Substitutions in a minibinder against Stenotrophomonas acyl carrier protein

The target was acyl carrier protein from Stenotrophomonas.

Target sequence: MKGNLRERDALSPTGFYDQYYADSGLDQEIVGELLEHVADELRLPSGKLRPGDRFSKELSPGEAHSWDSGYGVLIFELQSLARKRGIAVDRRVDSLDDYIRIMAGIY

Starting binder sequence: SEEYQKQVEEIVQGYSDLLKELRKQTTNKRLIRRIKMLLQAGKEIVKRPDPELFKGFVTITEALVAVIEELRAAQ

Computed backbone of the complex, before any changes:
């Protein structure tokens, strides 16, 4: 599926949480912070992001997954924080939802 | 080995000193956030060396230096 961010209606941070994470048990403020952080790092409009968006597909600038890309920085931060907390990350981080759920469990 | 760990510590300390200097030279909140994150990661790498984290630390720090140099040249 080619997720076209331009075709989506923008969601408020509250709308994003209410629609996708209301039954998750995750803290609304933390989910909102993580969404805004990902959007800022990738230079994408936060209201257009969806949990199923994949870093390699819908969220990709189309070129590379390097440590100096937005995705590389996000993964480095996740790995560094997990190391600091003594937490093993045993899941792949493929989608925005993966990032949010893993990071919220570390926070 | 102790020799490897000492080399990692020296390299990380050198980059950390550079990051602290770059921190003083910018008011850009995004760059400051990245500098702070890198400084914290450096502490973790020194505590328990990890080749992947070390490689990421060096790569991201070098990219940050390049960005800051480009911004200075554009002024």
């Amino acid at each position: 599926m080619k997720g076209n961010l331009r075709e989506r209606d923008a969601l408020s941070p509250t709308g994003f949480y209410d629609q996708y994470y209301a039954d998750s048990g995750l803290d609304q403020e933390i989910v909102g912070e993580l969404l805004e952080h990902v959007a800022d790092e990738l230079r994408l409009p936060s209201g257009k992001l969806r949990p199923g968006d994949r870093f390699s597909k819908e969220l990709s600038p189309g070129e590379a997954h390097s440590w100096d890309s937005g995705y590389g920085v996000l993964i480095f931060e996740l790995q560094s924080l997990a190391r600091k907390r003594g937490i093993a990350v045993d899941r792949r981080v493929d989608s925005l939802d993966d990032y949010i759920r893993i990071m919220a469990g570390i926070y | 080995s102790e020799e490897y760990q000492k080399q990692v510590e020296e390299i990380v300390q050198g980059y950390s000193d550079l990051l602290k200097e770059l921190r003083k030279q910018t008011t850009n909140k995004r760059l400051i956030r990245r500098i702070k994150m890198l400084l914290q990661a450096g502490k973790e790498i020194v505590k328990r060396p990890d080749p992947e984290l070390f490689k990421g630390f060096v790569t991201i720090t070098e990219a940050l230096v390049a960005v800051i140099e480009e911004l200075r040249a554009a002024q």

All structures and binding outcomes described here were computed, and none was measured.

In step 1, R30G+R34K likely made the binder looser than the starting design. Binder Arg30 had formed salt bridges with target Asp40 and Glu41, and binder Arg34 with the same glutamate. The variant could not be placed reliably, perhaps because glycine removed a charge facing this acidic patch and lysine replaced arginine imperfectly. The start remained the working design.

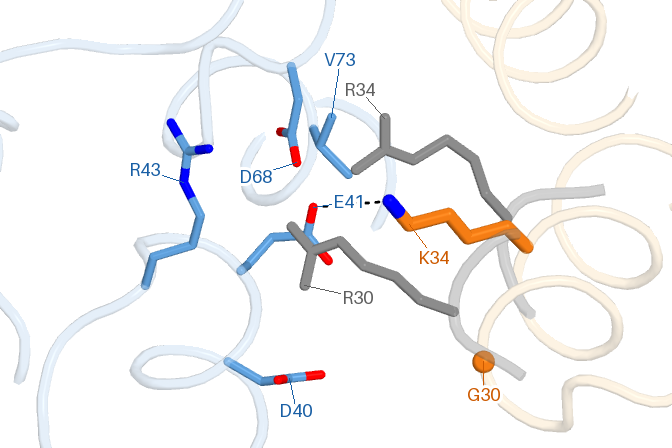
R30G+R34K near target Asp40, Glu41 and Val73, with old side chains gray, new ones orange and target residues blue. Dashes in these pictures mark polar contacts in a single prediction; only those that persist from model to model count as bonds in the text.

In step 2, Q40D+L64T raised predicted affinity greatly. Binder Gln40 had only grazed target Lys84, and Leu64 and both new residues lacked steady contacts. Binder Arg30 now rested against target Asp40, having lost its salt bridge there and its hydrogen bonds to the target backbone. These changes did not explain the gain. The variant became the working design.

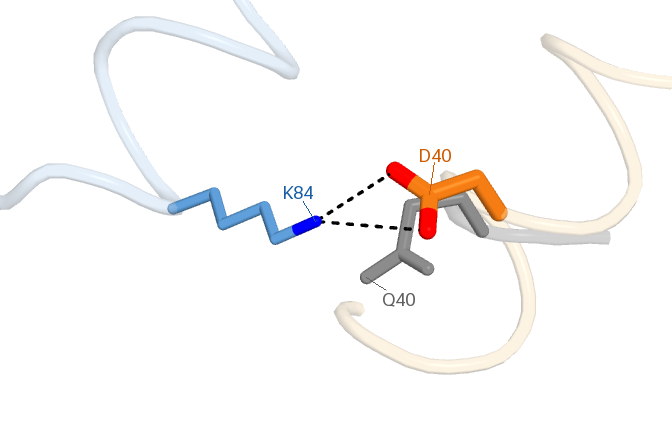
Q40D with target Lys84.

In step 3, the effect of E44R+R48L on modelled binding was strongly negative. Binder Glu44 had lain against target Lys84, and binder Arg48 had hydrogen-bonded to the backbone of target Arg83. No dependable complex emerged, and the pair was dropped. Arginine may have been repelled by the lysine, while a leucine side chain cannot donate a hydrogen bond.

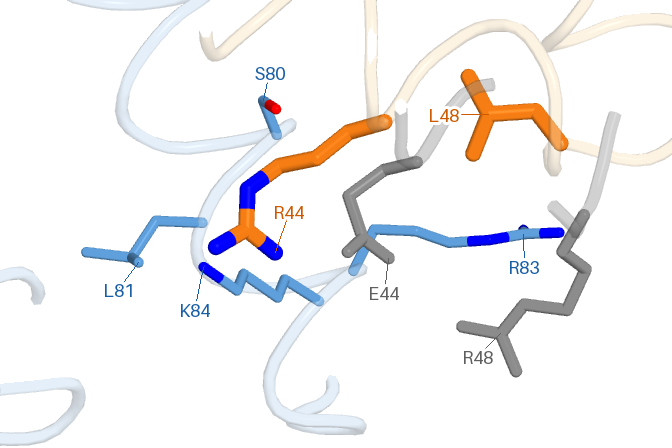
E44R+R48L overlaid on the earlier pose, with target Arg83 and Lys84.

In step 4, the R48M+V67L variant was predicted to be a much weaker binder than the working design. Methionine removed the polar group that binder Arg48 had presented to target Arg83, and leucine enlarged binder Val67, which had touched target Trp67. The binding mode became uncertain, and either substitution could have been responsible. Neither was kept.

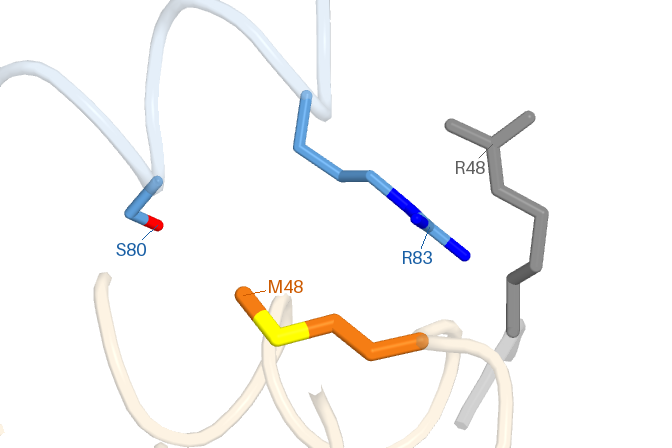
R48M overlaid on the earlier pose, with target Ser80 and Arg83.

Step 5 assessed R34I+V67E, and the verdict was a predicted loss. Binder Ile34 preserved the packing against target Val73 but gave up the arginine's salt bridges to target Glu41 and Asp68. New bridges, from binder Glu67 to target Arg43 and from binder Arg30 to target Glu41, apparently did not compensate. The working design was unchanged.

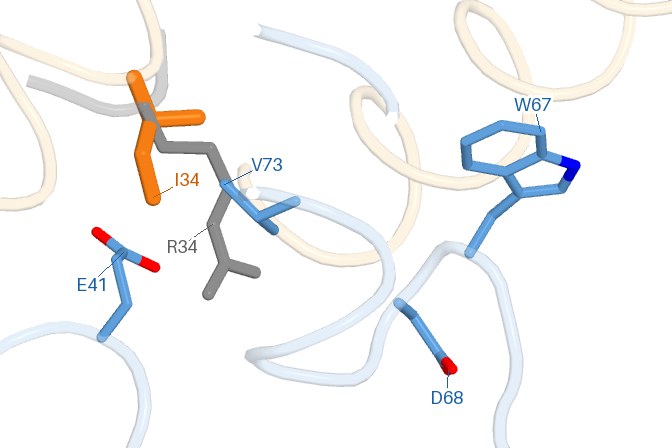
R34I with target Glu41, Asp68 and Val73.

In step 6, R33N+R48Y was predicted to loosen binding and was set aside. Binder Arg33 had packed against target His37 and hydrogen-bonded to it, whereas the shorter asparagine found no lasting partner. Binder Tyr48 merely brushed target Arg83, and binder Leu53 lost contact with target Phe76. The reach and hydrogen bonding of arginine may have mattered at either site.

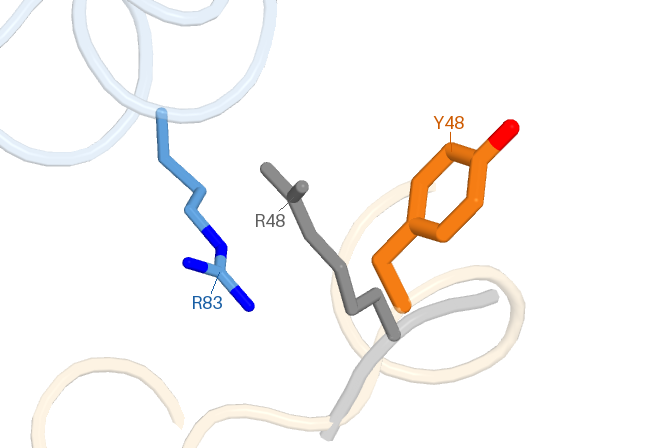
R48Y with target Arg83.

In step 7, R48Q+I60S sent computed affinity sharply down. Binder Ile60 had covered target Val73 and Phe76, a nonpolar surface that a small, polar serine would suit poorly. Glutamine also shortened the side chain facing target Arg83. The variant had no well-defined placement in which to check either explanation, and it was discarded.

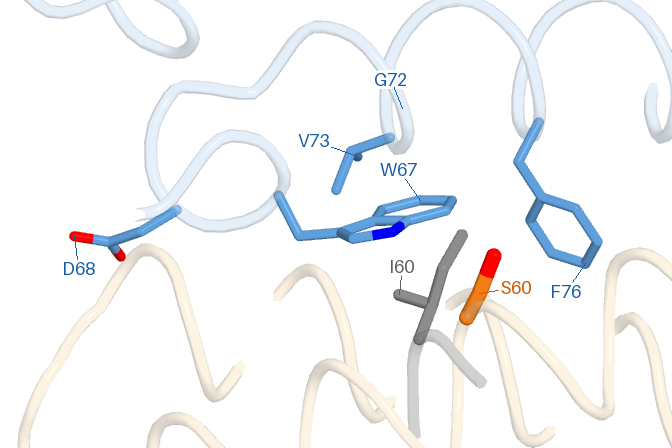
I60S with target Val73 and Phe76.

In step 8, R33T+L38K had a large negative effect on predicted binding. Binder Thr33 lost the contact with target His37 and only skimmed target Tyr107. Binder Lys38, replacing a leucine at the edge of target Phe76, formed salt bridges with target Glu41 and Glu77. The binder shifted, and its Arg34 left target Val73, suggesting that the new ion pairs came at the expense of the earlier fit. The pair was not retained.

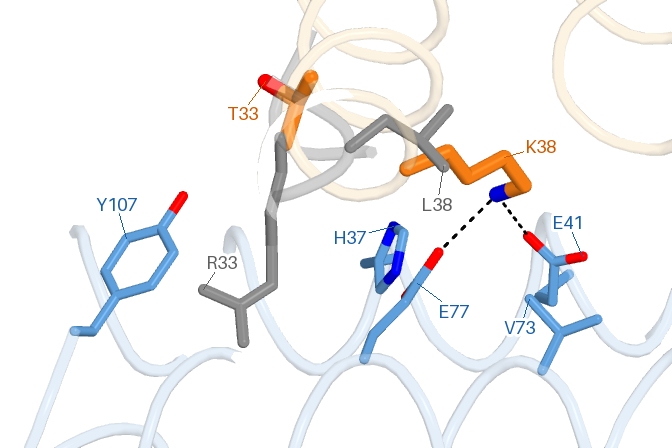
R33T+L38K with target His37, Glu41, Glu77 and Tyr107, the old binder overlaid on the new pose.

In step 9, the R30G+R33Y variant was modelled as a far weaker binder than the working design, which stood. Binder Tyr33 packed against target His37 and Glu77 and hydrogen-bonded to the latter, but binder Gly30 lost the contacts with target Asp40 and Glu41. Removing positive charge opposite an acidic surface plausibly outweighed what the tyrosine added.

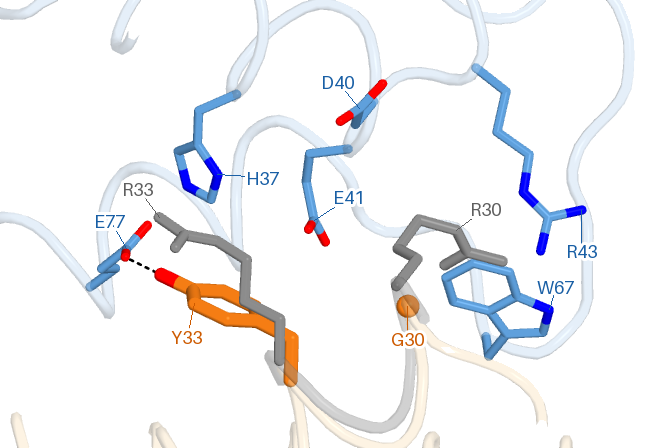
R30G+R33Y with target His37, Asp40, Glu41 and Glu77.

Step 10 evaluated R34H+G56Y and returned a large predicted loss. Histidine, shorter and mostly neutral, was unlikely to sustain the salt bridges from binder Arg34 to target Glu41 and Asp68. Binder Gly56 had lain just within reach of target Phe76, where tyrosine might have crowded the interface. The variant lacked a credible pose and was dropped.

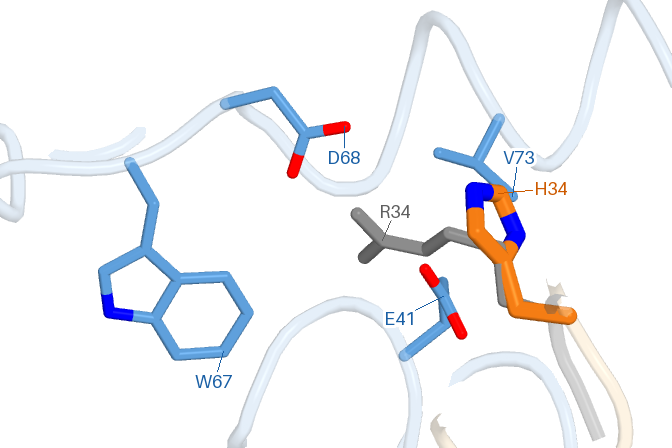
R34H overlaid on the earlier pose, with target Glu41, Asp68 and Val73.

In step 11, Y4L+M37N made the binder much looser in the model and was rejected. Binder Met37 had lain across target Phe76 and Glu77, packing that a short, polar asparagine would struggle to reproduce. Binder Tyr4 had made no steady target contact, although its replacement could have affected the fold. No reliable complex was obtained.

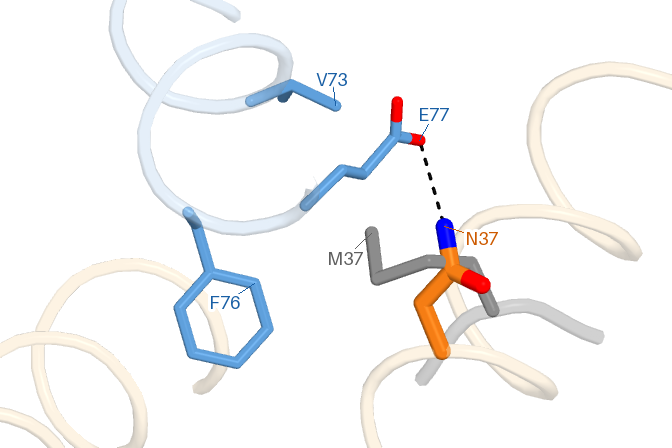
M37N with target Val73, Phe76 and Glu77.

In step 12, R30A+R48A lowered predicted affinity steeply. Alanine truncated both binder Arg30, which had met target Asp40 and Glu41, and binder Arg48, which had met target Arg83. The binder no longer settled in a clear position, consistent with these arginines securing opposite ends of its second helix. Both arginines were retained.

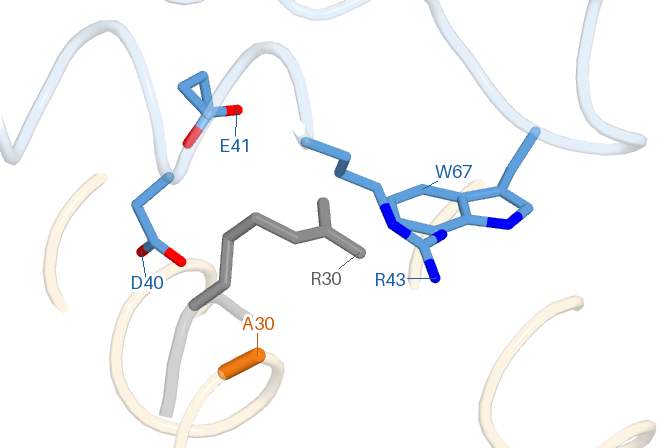
R30A overlaid on the earlier pose, with target Asp40, Glu41 and Arg43.

In step 13, the computed effect of L38F+D50G was strongly negative. Binder Leu38 had lightly touched target Phe76, and binder Asp50 had formed a salt bridge with target Arg83. The new ring may have been too bulky, or glycine may have stripped the loop of packing and rigidity. The pose was too uncertain to tell, and the variant was discarded.

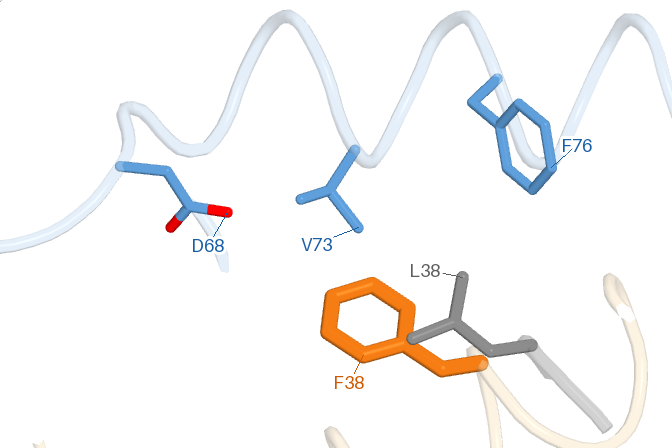
L38F overlaid on the earlier pose, with target Val73 and Phe76.

In step 14, the K20R+V67E variant was predicted to be a stronger binder than the working design and replaced it. Binder position 20 had no steady target contact before or after. Binder Glu67 exchanged the valine's packing against target Trp67 for a marginal contact with target Arg43, where opposite charges may have helped. V67E was not isolated, but the result pointed to R34I as the likelier source of the loss in step 5.

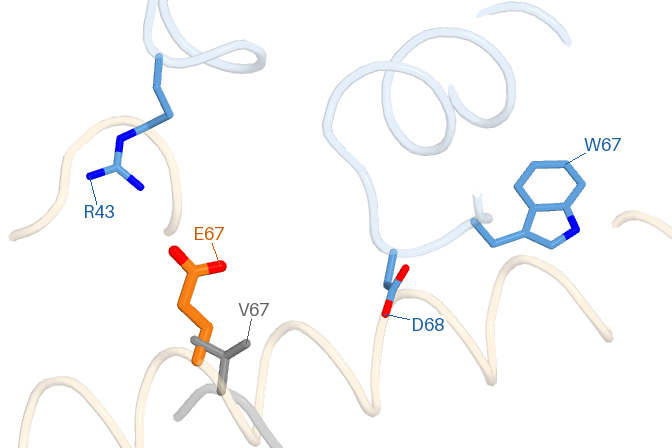
V67E with target Arg43, Trp67 and Asp68.

Step 15 assessed D50N+V65A, and the verdict was a predicted gain. Binder Asn50 still lay against target Arg83 without the aspartate's salt bridge, so that charge appeared dispensable. Neither valine nor alanine at binder position 65 steadily touched the target, while binder Leu38 now packed against target Phe76. This closer fit may have contributed, though neither substitution could be credited alone. Both were carried forward.

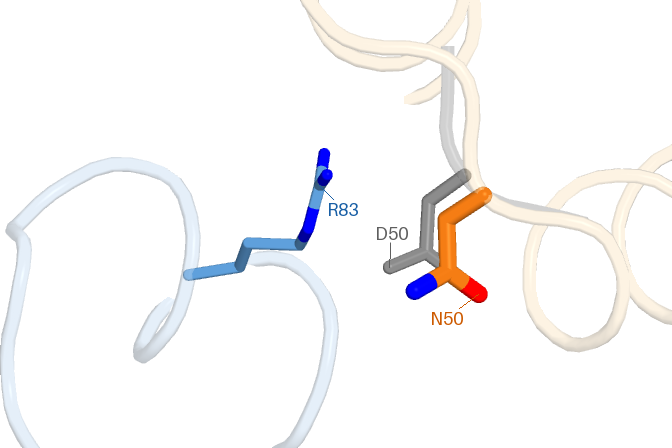
D50N with target Arg83.

In step 16, A41D+I60D was predicted to make the binder far looser than the working design. Binder Ala41 and Ile60 had both rested on target Phe76, with the isoleucine also reaching target Val73. Burying carboxylates against these nonpolar residues would carry a desolvation cost, a plausible reason that no convincing complex formed. The pair was dropped.

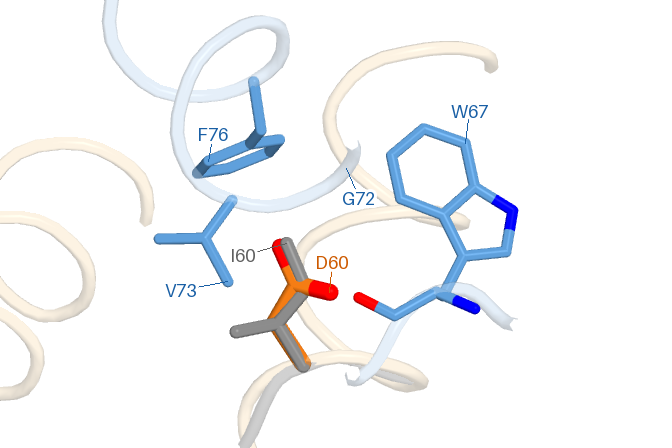
I60D overlaid on the earlier pose, with target Val73 and Phe76.

In step 17, L38Y+F57M brought modelled affinity far down and was not kept. Binder Leu38 and Phe57 had both packed against target Phe76, and the variant could not be positioned with confidence. Because the replacements were still largely hydrophobic, the loss suggested that side-chain shape also mattered around this ring.

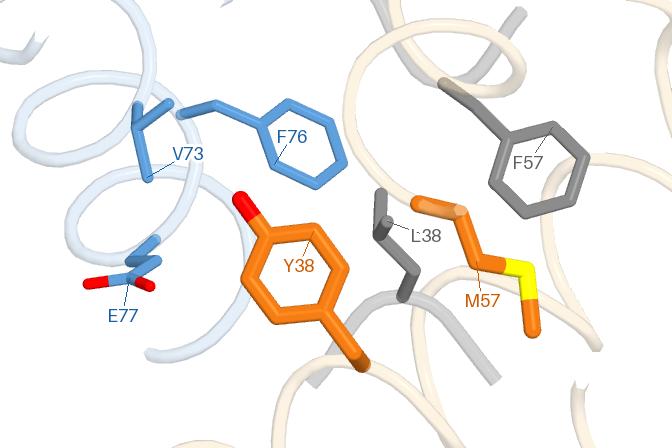
L38Y+F57M with target Val73, Phe76 and Glu77.

In step 18, the effect of R33K+D40F on predicted binding was strongly negative. Binder Lys33 kept the hydrogen bond and packing with target His37 but lost the arginine's salt bridge to target Glu77. Binder Phe40 leaned on target Lys84, which the aspartate had only grazed, and binder Arg48 lost its hydrogen bond to the backbone of target Arg83. The added packing apparently failed to offset these polar losses, and the variant was rejected.

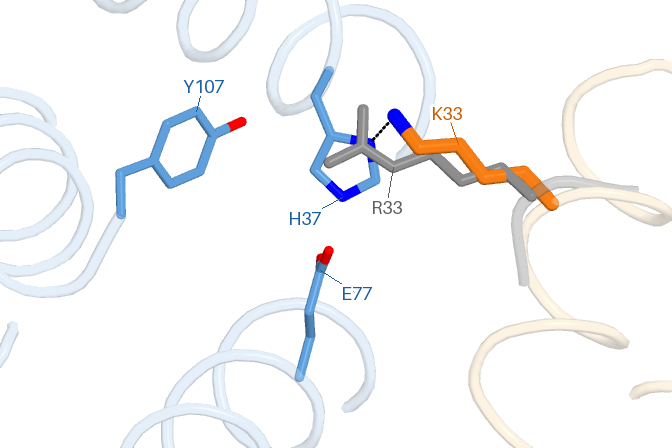
R33K with target His37, Glu77 and Tyr107.

The best design overall was that of step 15, which carried K20R+Q40D+D50N+L64T+V65A+V67E and was predicted to bind far better than the start. Its interface was modelled with confidence, and in that complex binder Glu67 formed a salt bridge with target Arg43.

Final binder sequence: SEEYQKQVEEIVQGYSDLLRELRKQTTNKRLIRRIKMLLDAGKEIVKRPNPELFKGFVTITEATAAEIEELRAAQ

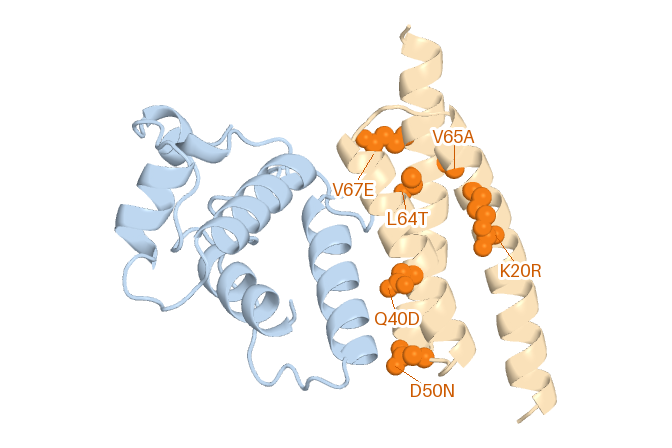
The final complex, with the target pale blue, the binder pale orange and side chains that differ from the start as orange spheres.

Because substitutions were made in pairs, preferences at single positions remained inferences. The predictions favored a close-fitting nonpolar surface around target Phe76 and Val73, supplied by binder Met37, Leu38, Ala41, Leu53, Phe57 and Ile60. Beside it, they favored arginines at binder positions 30, 33 and 34, facing target His37 and the acidic Asp40, Glu41 and Glu77. At the other end, they favored binder Arg48 hydrogen-bonding to the backbone of target Arg83, with binder Asn50 alongside and binder Glu44 against target Lys84. The gains came with changes at or beyond the rim, including acidic residues at binder positions 40 and 67 and smaller side chains at 64 and 65. The predictions disfavored replacing the interface arginines and placing charged, polar or bulkier side chains against target Phe76, even when a variant gained new contacts.